Q: The target is lipoprotein BsmA from Pseudomonadota: MRTLPLLLLTLTLSGCSALRQTPQPPPPPTHQAQEISRAQSSNLPRLGSITSTSRGSPDDAQREIAQKANAAGATYYQIVALSETIMPGLWYASAVLYGPATSAAGSTQQ

The starting binder is a nanobody, numbered sequentially along its chain: EVQLVESGGGLVQPGGSLRLSCAASGFTFSDNLMSWVRQAPGKGLEWVATIGLDGLYTDYVDSVKGRFTISRDNAKKSLYLQMNSLRAEDTAVYYCARNVYGEGAYDYRGQGTLVTVSS

A: Every structure and every effect on binding here is a computed prediction, not a measurement.

Q: The first candidate is L53V. Binder Leu53, in CDR2, rests against target Leu97 and shares a backbone hydrogen bond with target Leu47. Would this variant bind better or worse than the start, our baseline?

A: Far worse, by prediction, with no reliable bound arrangement. Valine is shorter and branches next to the backbone, so it may fall short of target Leu97.

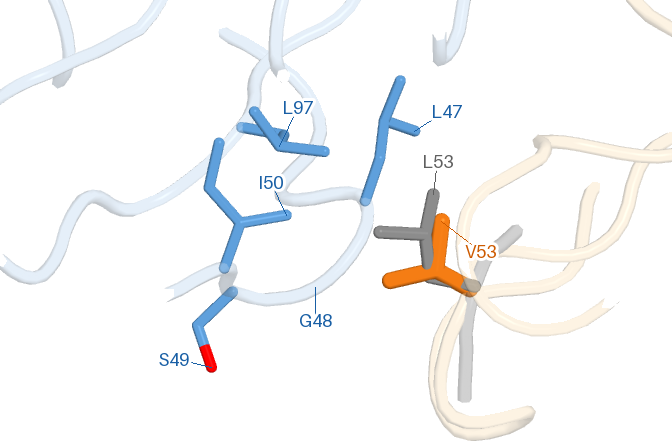
L53V is shown near target Leu47 and Leu97, with the old side chain gray, the new one orange and target residues blue. Here and below, any dashes link polar atoms that lie close in one sampled model; the text follows the consensus of the predictions, so the two can differ.

Q: Binder Asn32, in CDR1, grazes target Ala71 and Ala72. How does N32G/L53F compare with the baseline?

A: It probably underperforms by a wide margin, and its placement is uncertain. Phenylalanine may be too bulky, or glycine may loosen CDR1; the effects cannot be separated.

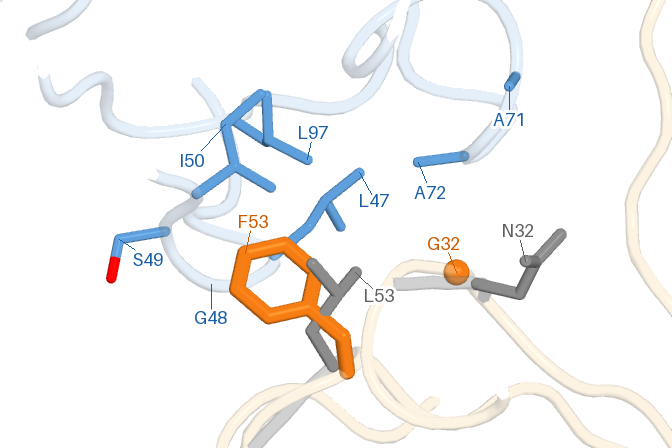
N32G/L53F is overlaid on the earlier pose, near target Leu47, Ala71, Ala72 and Leu97.

Q: Binder Asp54 brushes target Leu47 and Gly48, while Tyr101 in CDR3 leans on target His31. Does D54Y/Y101K damage the interface?

A: Yes, predicted binding suffers badly, and no convincing complex emerges. Added bulk in CDR2 or the lost aromatic ring in CDR3 could be responsible.

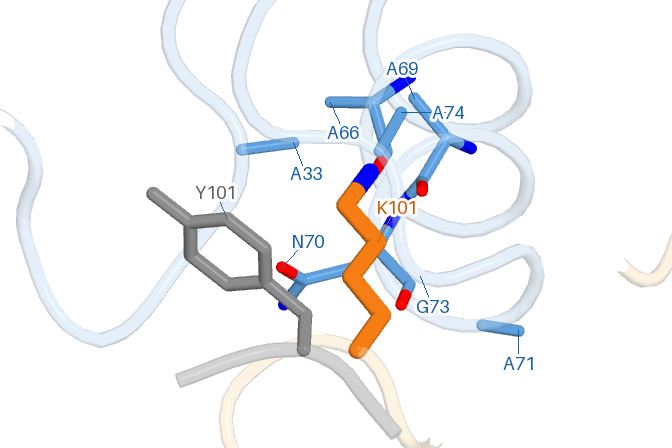
Y101K is overlaid on the earlier pose, near target Asn70, Ala71 and Gly73.

Q: Binder Gly102, in CDR3, just reaches target His31. Would G102D bind better or worse?

A: Worse than the baseline, the prediction says, with no dependable pose. The loop may need glycine's flexibility or small size.

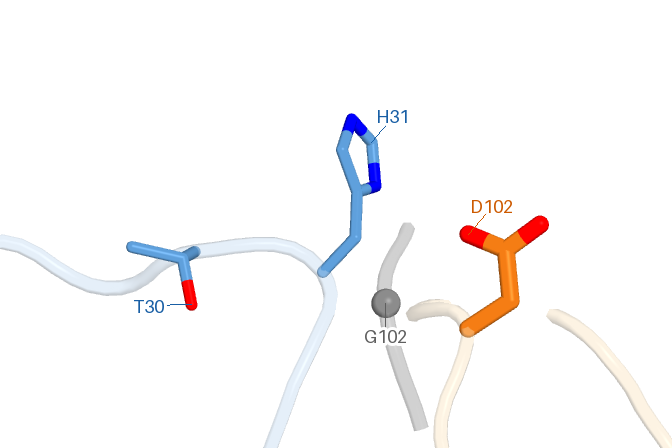
G102D is shown beside target Thr30 and His31.

Q: In CDR2, Gly52 skims target Leu47, and Tyr57 lies against target Pro45 and Leu47. How does G52R/Y57F fare?

A: It probably falls far below the baseline and cannot be placed reliably. Arginine may crowd a tight spot, though losing the tyrosine hydroxyl could also matter.

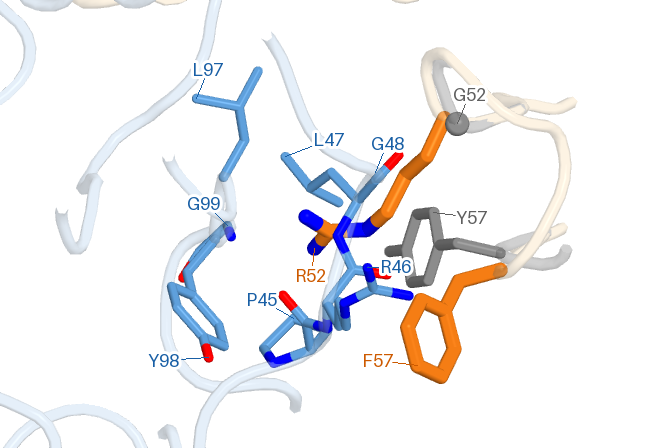
G52R/Y57F is overlaid on the earlier pose, near target Pro45, Arg46 and Leu47.

Q: G102I puts a hydrophobic side chain where the binder's glycine grazes target His31. Does that harm the interface?

A: Yes, binding is expected to suffer, and the docking is uncertain. Since aspartate also loses ground, size or backbone freedom seems more relevant than charge.

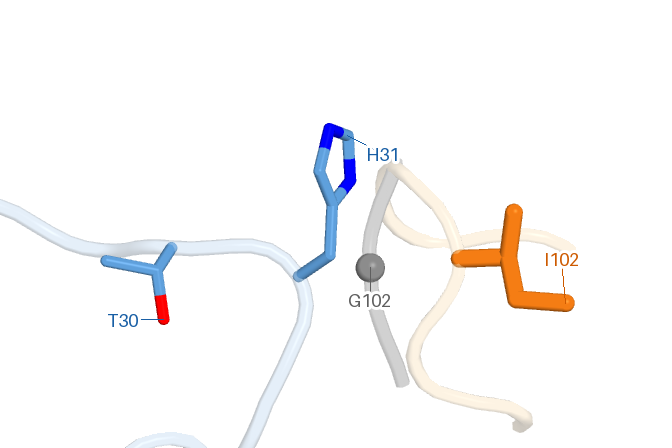
G102I is shown beside target Thr30 and His31.

Q: Would G102T, with a smaller, polar replacement for that same glycine, bind better or worse?

A: Worse again in the prediction, with no trustworthy pose. Charged, hydrophobic and polar replacements all fall short, suggesting a loop shape that suits glycine.

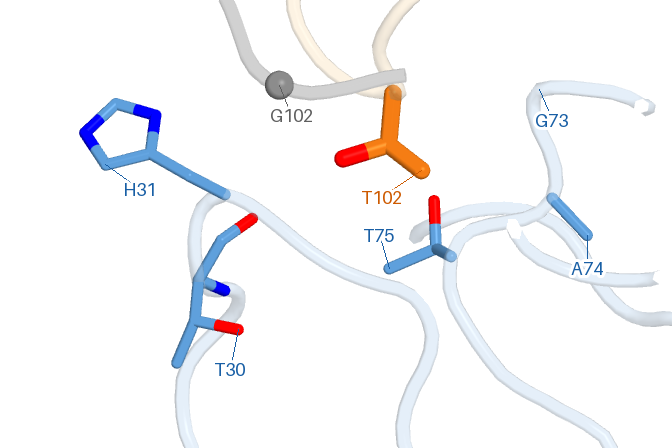
G102T is overlaid on the earlier pose, near target Thr30, His31 and Gly73.

Q: Evaluate G52L, which replaces the binder glycine lying lightly against target Leu47.

A: It probably underperforms severely, with no clear binding geometry. Like the arginine candidate, it suggests that CDR2 has little room here.

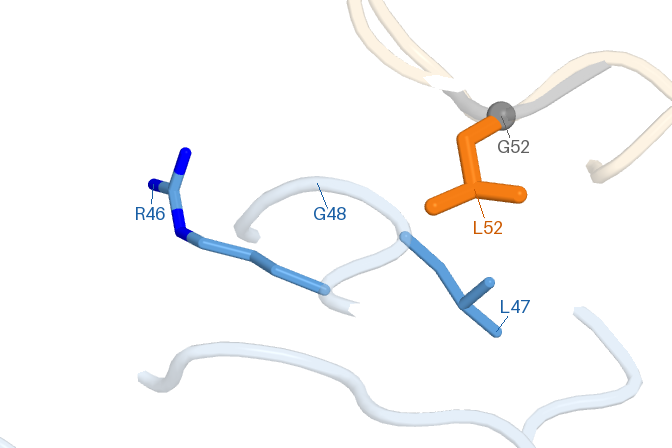
G52L is overlaid on the earlier pose, near target Arg46, Leu47 and Gly48.

Q: Binder Asn32 has only faint contact with target Ala71 and Ala72, as does CDR3's Glu103 with target His31. Does N32H/E103F damage the interface?

A: No, it likely benefits modelled binding, and it becomes the baseline. His32 sits against target Ala71 and hydrogen-bonds to its backbone. Phe103 meets target Pro100 and forms a backbone hydrogen bond with target Gly73. Both positions engage more fully, so neither swap can take the credit alone.

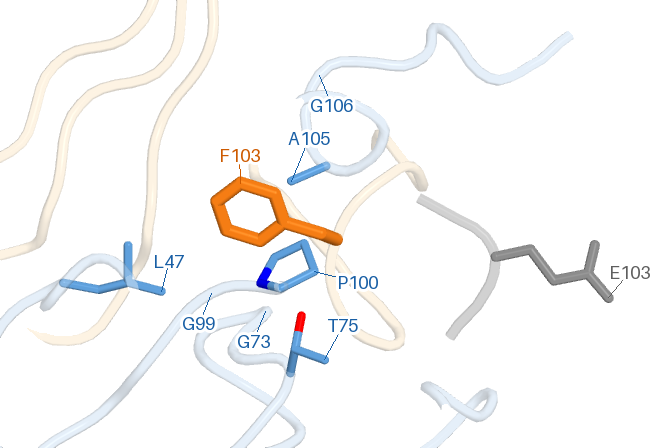
E103F is shown near target Gly73 and Pro100, with the old binder overlaid on the new pose.

Q: F103D puts a charge in place of that ring by target Gly73 and Pro100. Would it bind better or worse?

A: Neither; predicted binding is about the same, and Phe103 stays. The pose shifts, with Asp103 contacting target Thr30 and His31, bonding backbone to backbone with the former and hydrogen-bonding to the latter. Binder Gly102 adds a backbone hydrogen bond to target Thr75. These polar contacts may offset the lost packing.

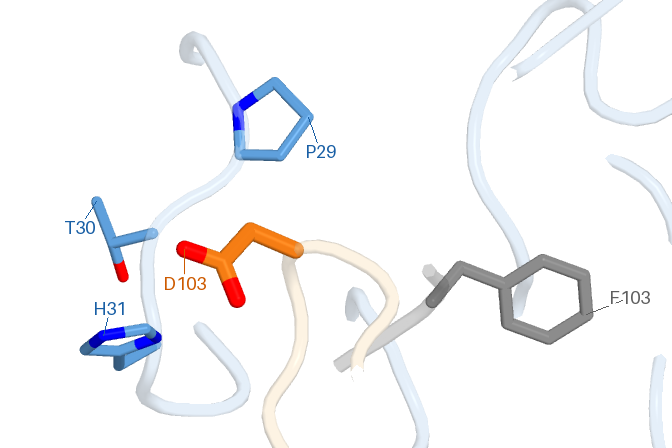
F103D is shown near target Pro29, Thr30 and His31, with the old binder overlaid on the new pose.

Q: Binder His32 holds target Ala71, and binder Leu53 engages target Leu47 and Leu97. How does H32L/L53F compare?

A: It probably does far worse, with no credible pose. Leucine cannot make histidine's side-chain hydrogen bond. Both candidates containing L53F fare badly, which casts suspicion on that swap without isolating it.

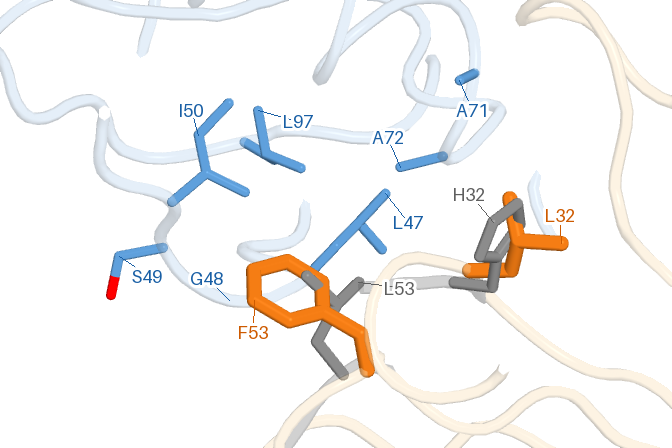
H32L/L53F is shown near target Leu47, Ala71 and Leu97.

Q: Y57I removes the binder ring lying on target Pro45 and Leu47. Does the interface suffer?

A: Yes, computed binding drops sharply, and the placement is unresolved. Hydrophobicity alone seems insufficient; this patch may need a long, flat side chain.

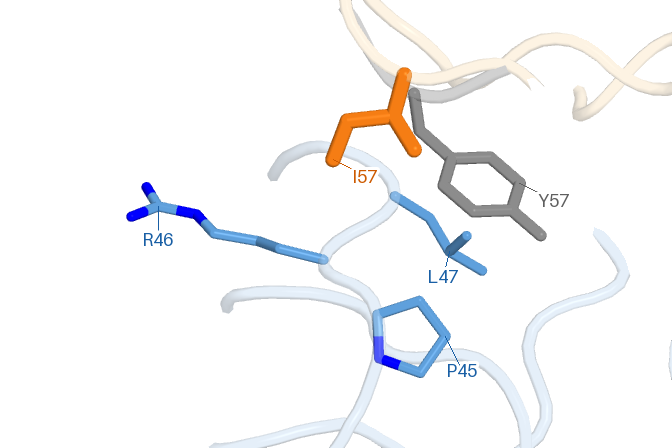
Y57I is overlaid on the earlier pose, near target Pro45, Arg46 and Leu47.

Q: Binder His32 bonds to target Ala71, and binder Gly102 now skirts target His31, Asn70, Gly73 and Ala74. Would H32Y/G102S bind better or worse?

A: Worse, as modelled. Tyr32 still touches target Ala71 but lacks the hydrogen bond, while Ser102 only brushes target Thr30 and Gly73. Binder Tyr101 gains a backbone hydrogen bond with target Asn70, apparently too little to make up for losing histidine, glycine or both.

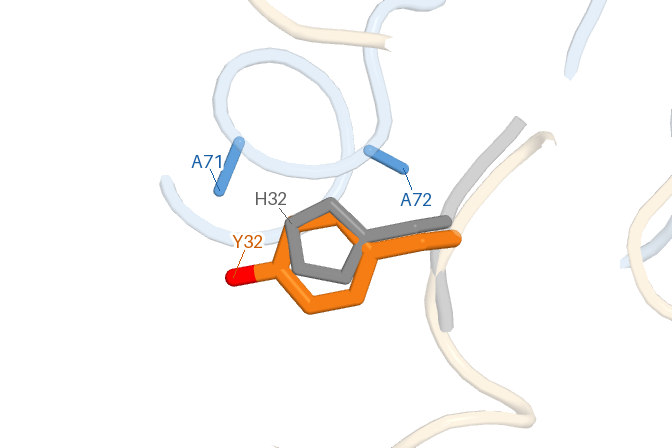
H32Y is shown beside target Ala71 and Ala72.

Q: How does F103M, replacing the binder phenylalanine at target Gly73 and Pro100, measure up?

A: It probably matches the baseline, which stays unchanged. Met103 settles against target Pro29 and Thr30 instead. As with aspartate, a neighboring surface seems to offer compensation.

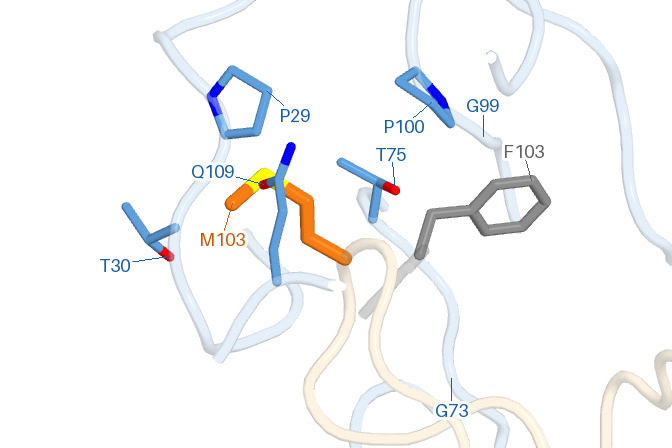
F103M is shown among target Pro29, Thr30, Gly73 and Pro100.

Q: L53D replaces the binder leucine that rests on target Leu97 and bonds to the backbone of target Leu47. Does it damage the interface?

A: Yes, predicted binding suffers heavily, and no reliable complex emerges. A short, charged side chain is probably a poor match for this hydrophobic patch.

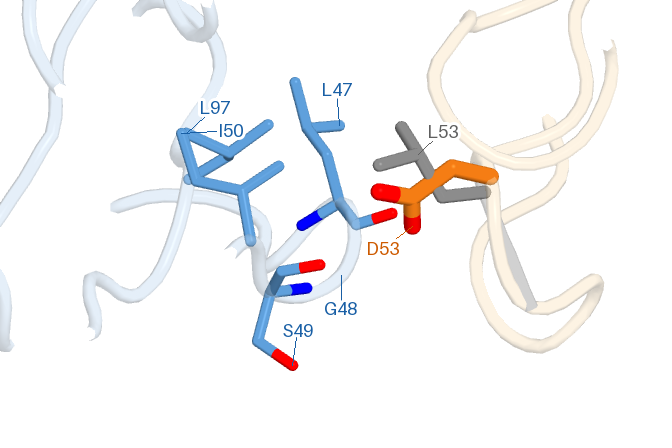
L53D is overlaid on the earlier pose, near target Leu47, Ile50 and Leu97.

Q: Binder Val100, in CDR3, makes only glancing contact with target Gly73. Would V100A bind better or worse?

A: Far better, by prediction, and this becomes the baseline. Ala100 itself merely grazes target Asn70, Ala71 and Gly73. However, binder Tyr101 gains a backbone hydrogen bond with target Asn70, and binder Phe103 now presses on target Gly99. The smaller side chain probably lets its neighbors settle closer.

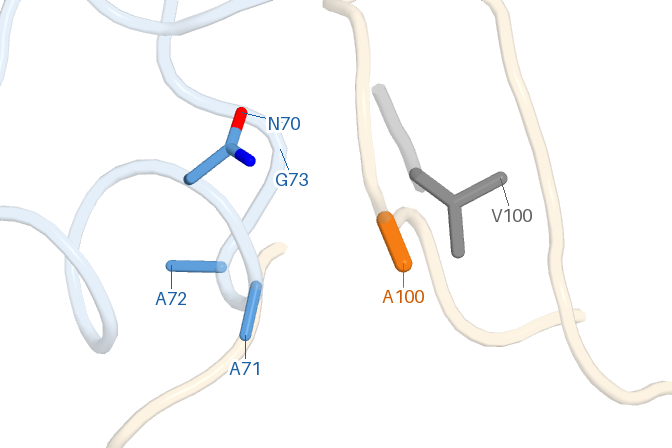
V100A is shown near target Asn70, Ala71 and Gly73.

Q: Binder Gly104, also in CDR3, has no consistent target contact. How does G104Y compare?

A: It probably outperforms the baseline, and it is carried forward. Tyr104 lies against target Gln109, and binder Leu53 gains packing against target Leu47. The ring may extend the interface and steady the whole binder.

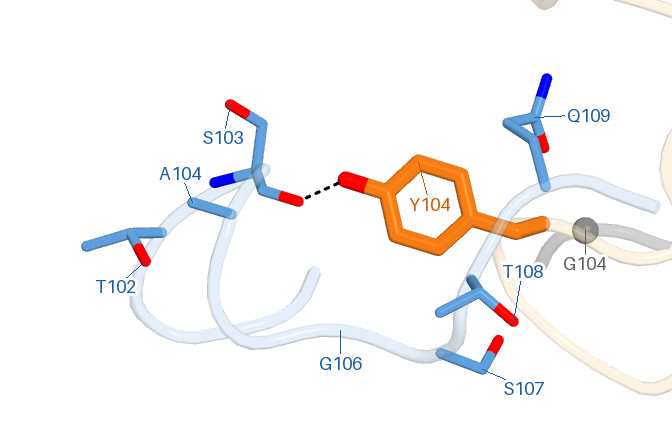
G104Y is shown near target Thr102, Thr108 and Gln109.

Q: Binder Phe103 now nestles against target Leu47, Gly99 and Pro100, with its backbone bonded to target Gly73. Does F103W hurt the interface?

A: Yes, modelled binding likely suffers. Trp103 keeps the same packing partners but loses the hydrogen bond, perhaps because its larger ring displaces the backbone.

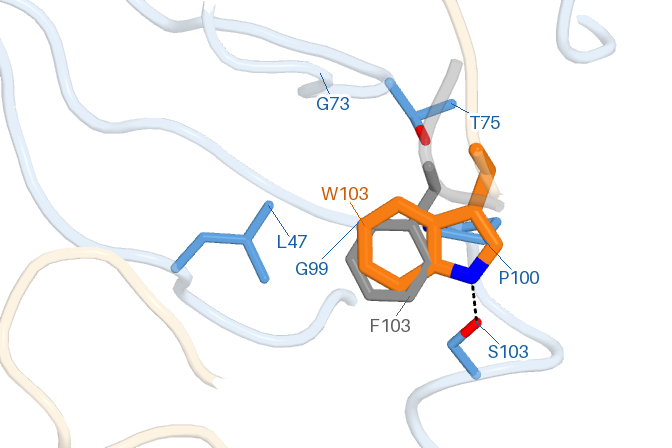
F103W is shown among target Leu47, Gly73, Gly99 and Pro100.

Q: G102Y/F103S changes that same phenylalanine, along with the binder glycine that skims target His31 and Gly73. Would it bind better or worse?

A: It is expected to bind far worse. The pose shifts: Tyr102 takes over the packing on target Leu47, Gly99 and Pro100 and the backbone bond to Gly73, leaving Ser103 without a steady partner. Binder Tyr101 bonds to the backbone of target Thr30 but loses its hold on target Asn70, and binder Leu53 loses its packing on target Leu47. Moving the ring one position earlier seems to pull the loop out of register.

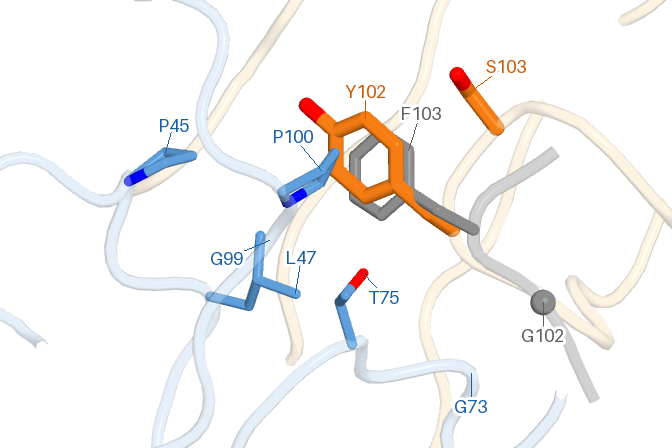
G102Y/F103S is shown near target Leu47, Gly73, Gly99 and Pro100, with the old binder overlaid on the new pose.

Q: Which candidate ranks best overall?

A: The one carrying N32H/V100A/E103F/G104Y, which ranks far above the start and has a confidently predicted interface: EVQLVESGGGLVQPGGSLRLSCAASGFTFSDHLMSWVRQAPGKGLEWVATIGLDGLYTDYVDSVKGRFTISRDNAKKSLYLQMNSLRAEDTAVYYCARNAYGFYAYDYRGQGTLVTVSS

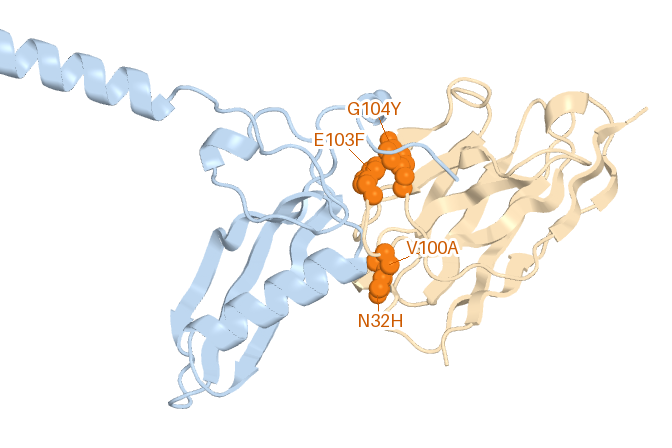
The whole final complex is shown with the target pale blue, the binder pale orange and the side chains that differ from the start as orange spheres.

Q: What does this target want from a binder?

A: The predictions favor hydrogen bonds to its exposed backbone, supported by closely fitted packing around target Leu47. In CDR1, that means histidine at 32, bonding to target Ala71, and Leu33, which touches target Leu47 and Gly73 and bonds to the backbone of Ala72. In CDR2, they favor glycine at 52, leucine at 53 to reach target Leu97, and tyrosine at 57 over target Pro45 and Leu47.

In CDR3, they favor small residues that let the rings settle: alanine at 100 and glycine at 102, with Tyr101 against target Asn70 and Ala71 and Phe103 against target Leu47, Gly99 and Pro100. Position 103 tolerates aspartate or methionine, at least before the swaps at 100 and 104. Tyrosine at 104 joins binder Tyr106 and framework Trp47 around target Gln109.

They disfavor bulk at binder position 52, valine or aspartate at 53, isoleucine in place of the ring at 57, replacing the glycine at 102, and tryptophan at 103.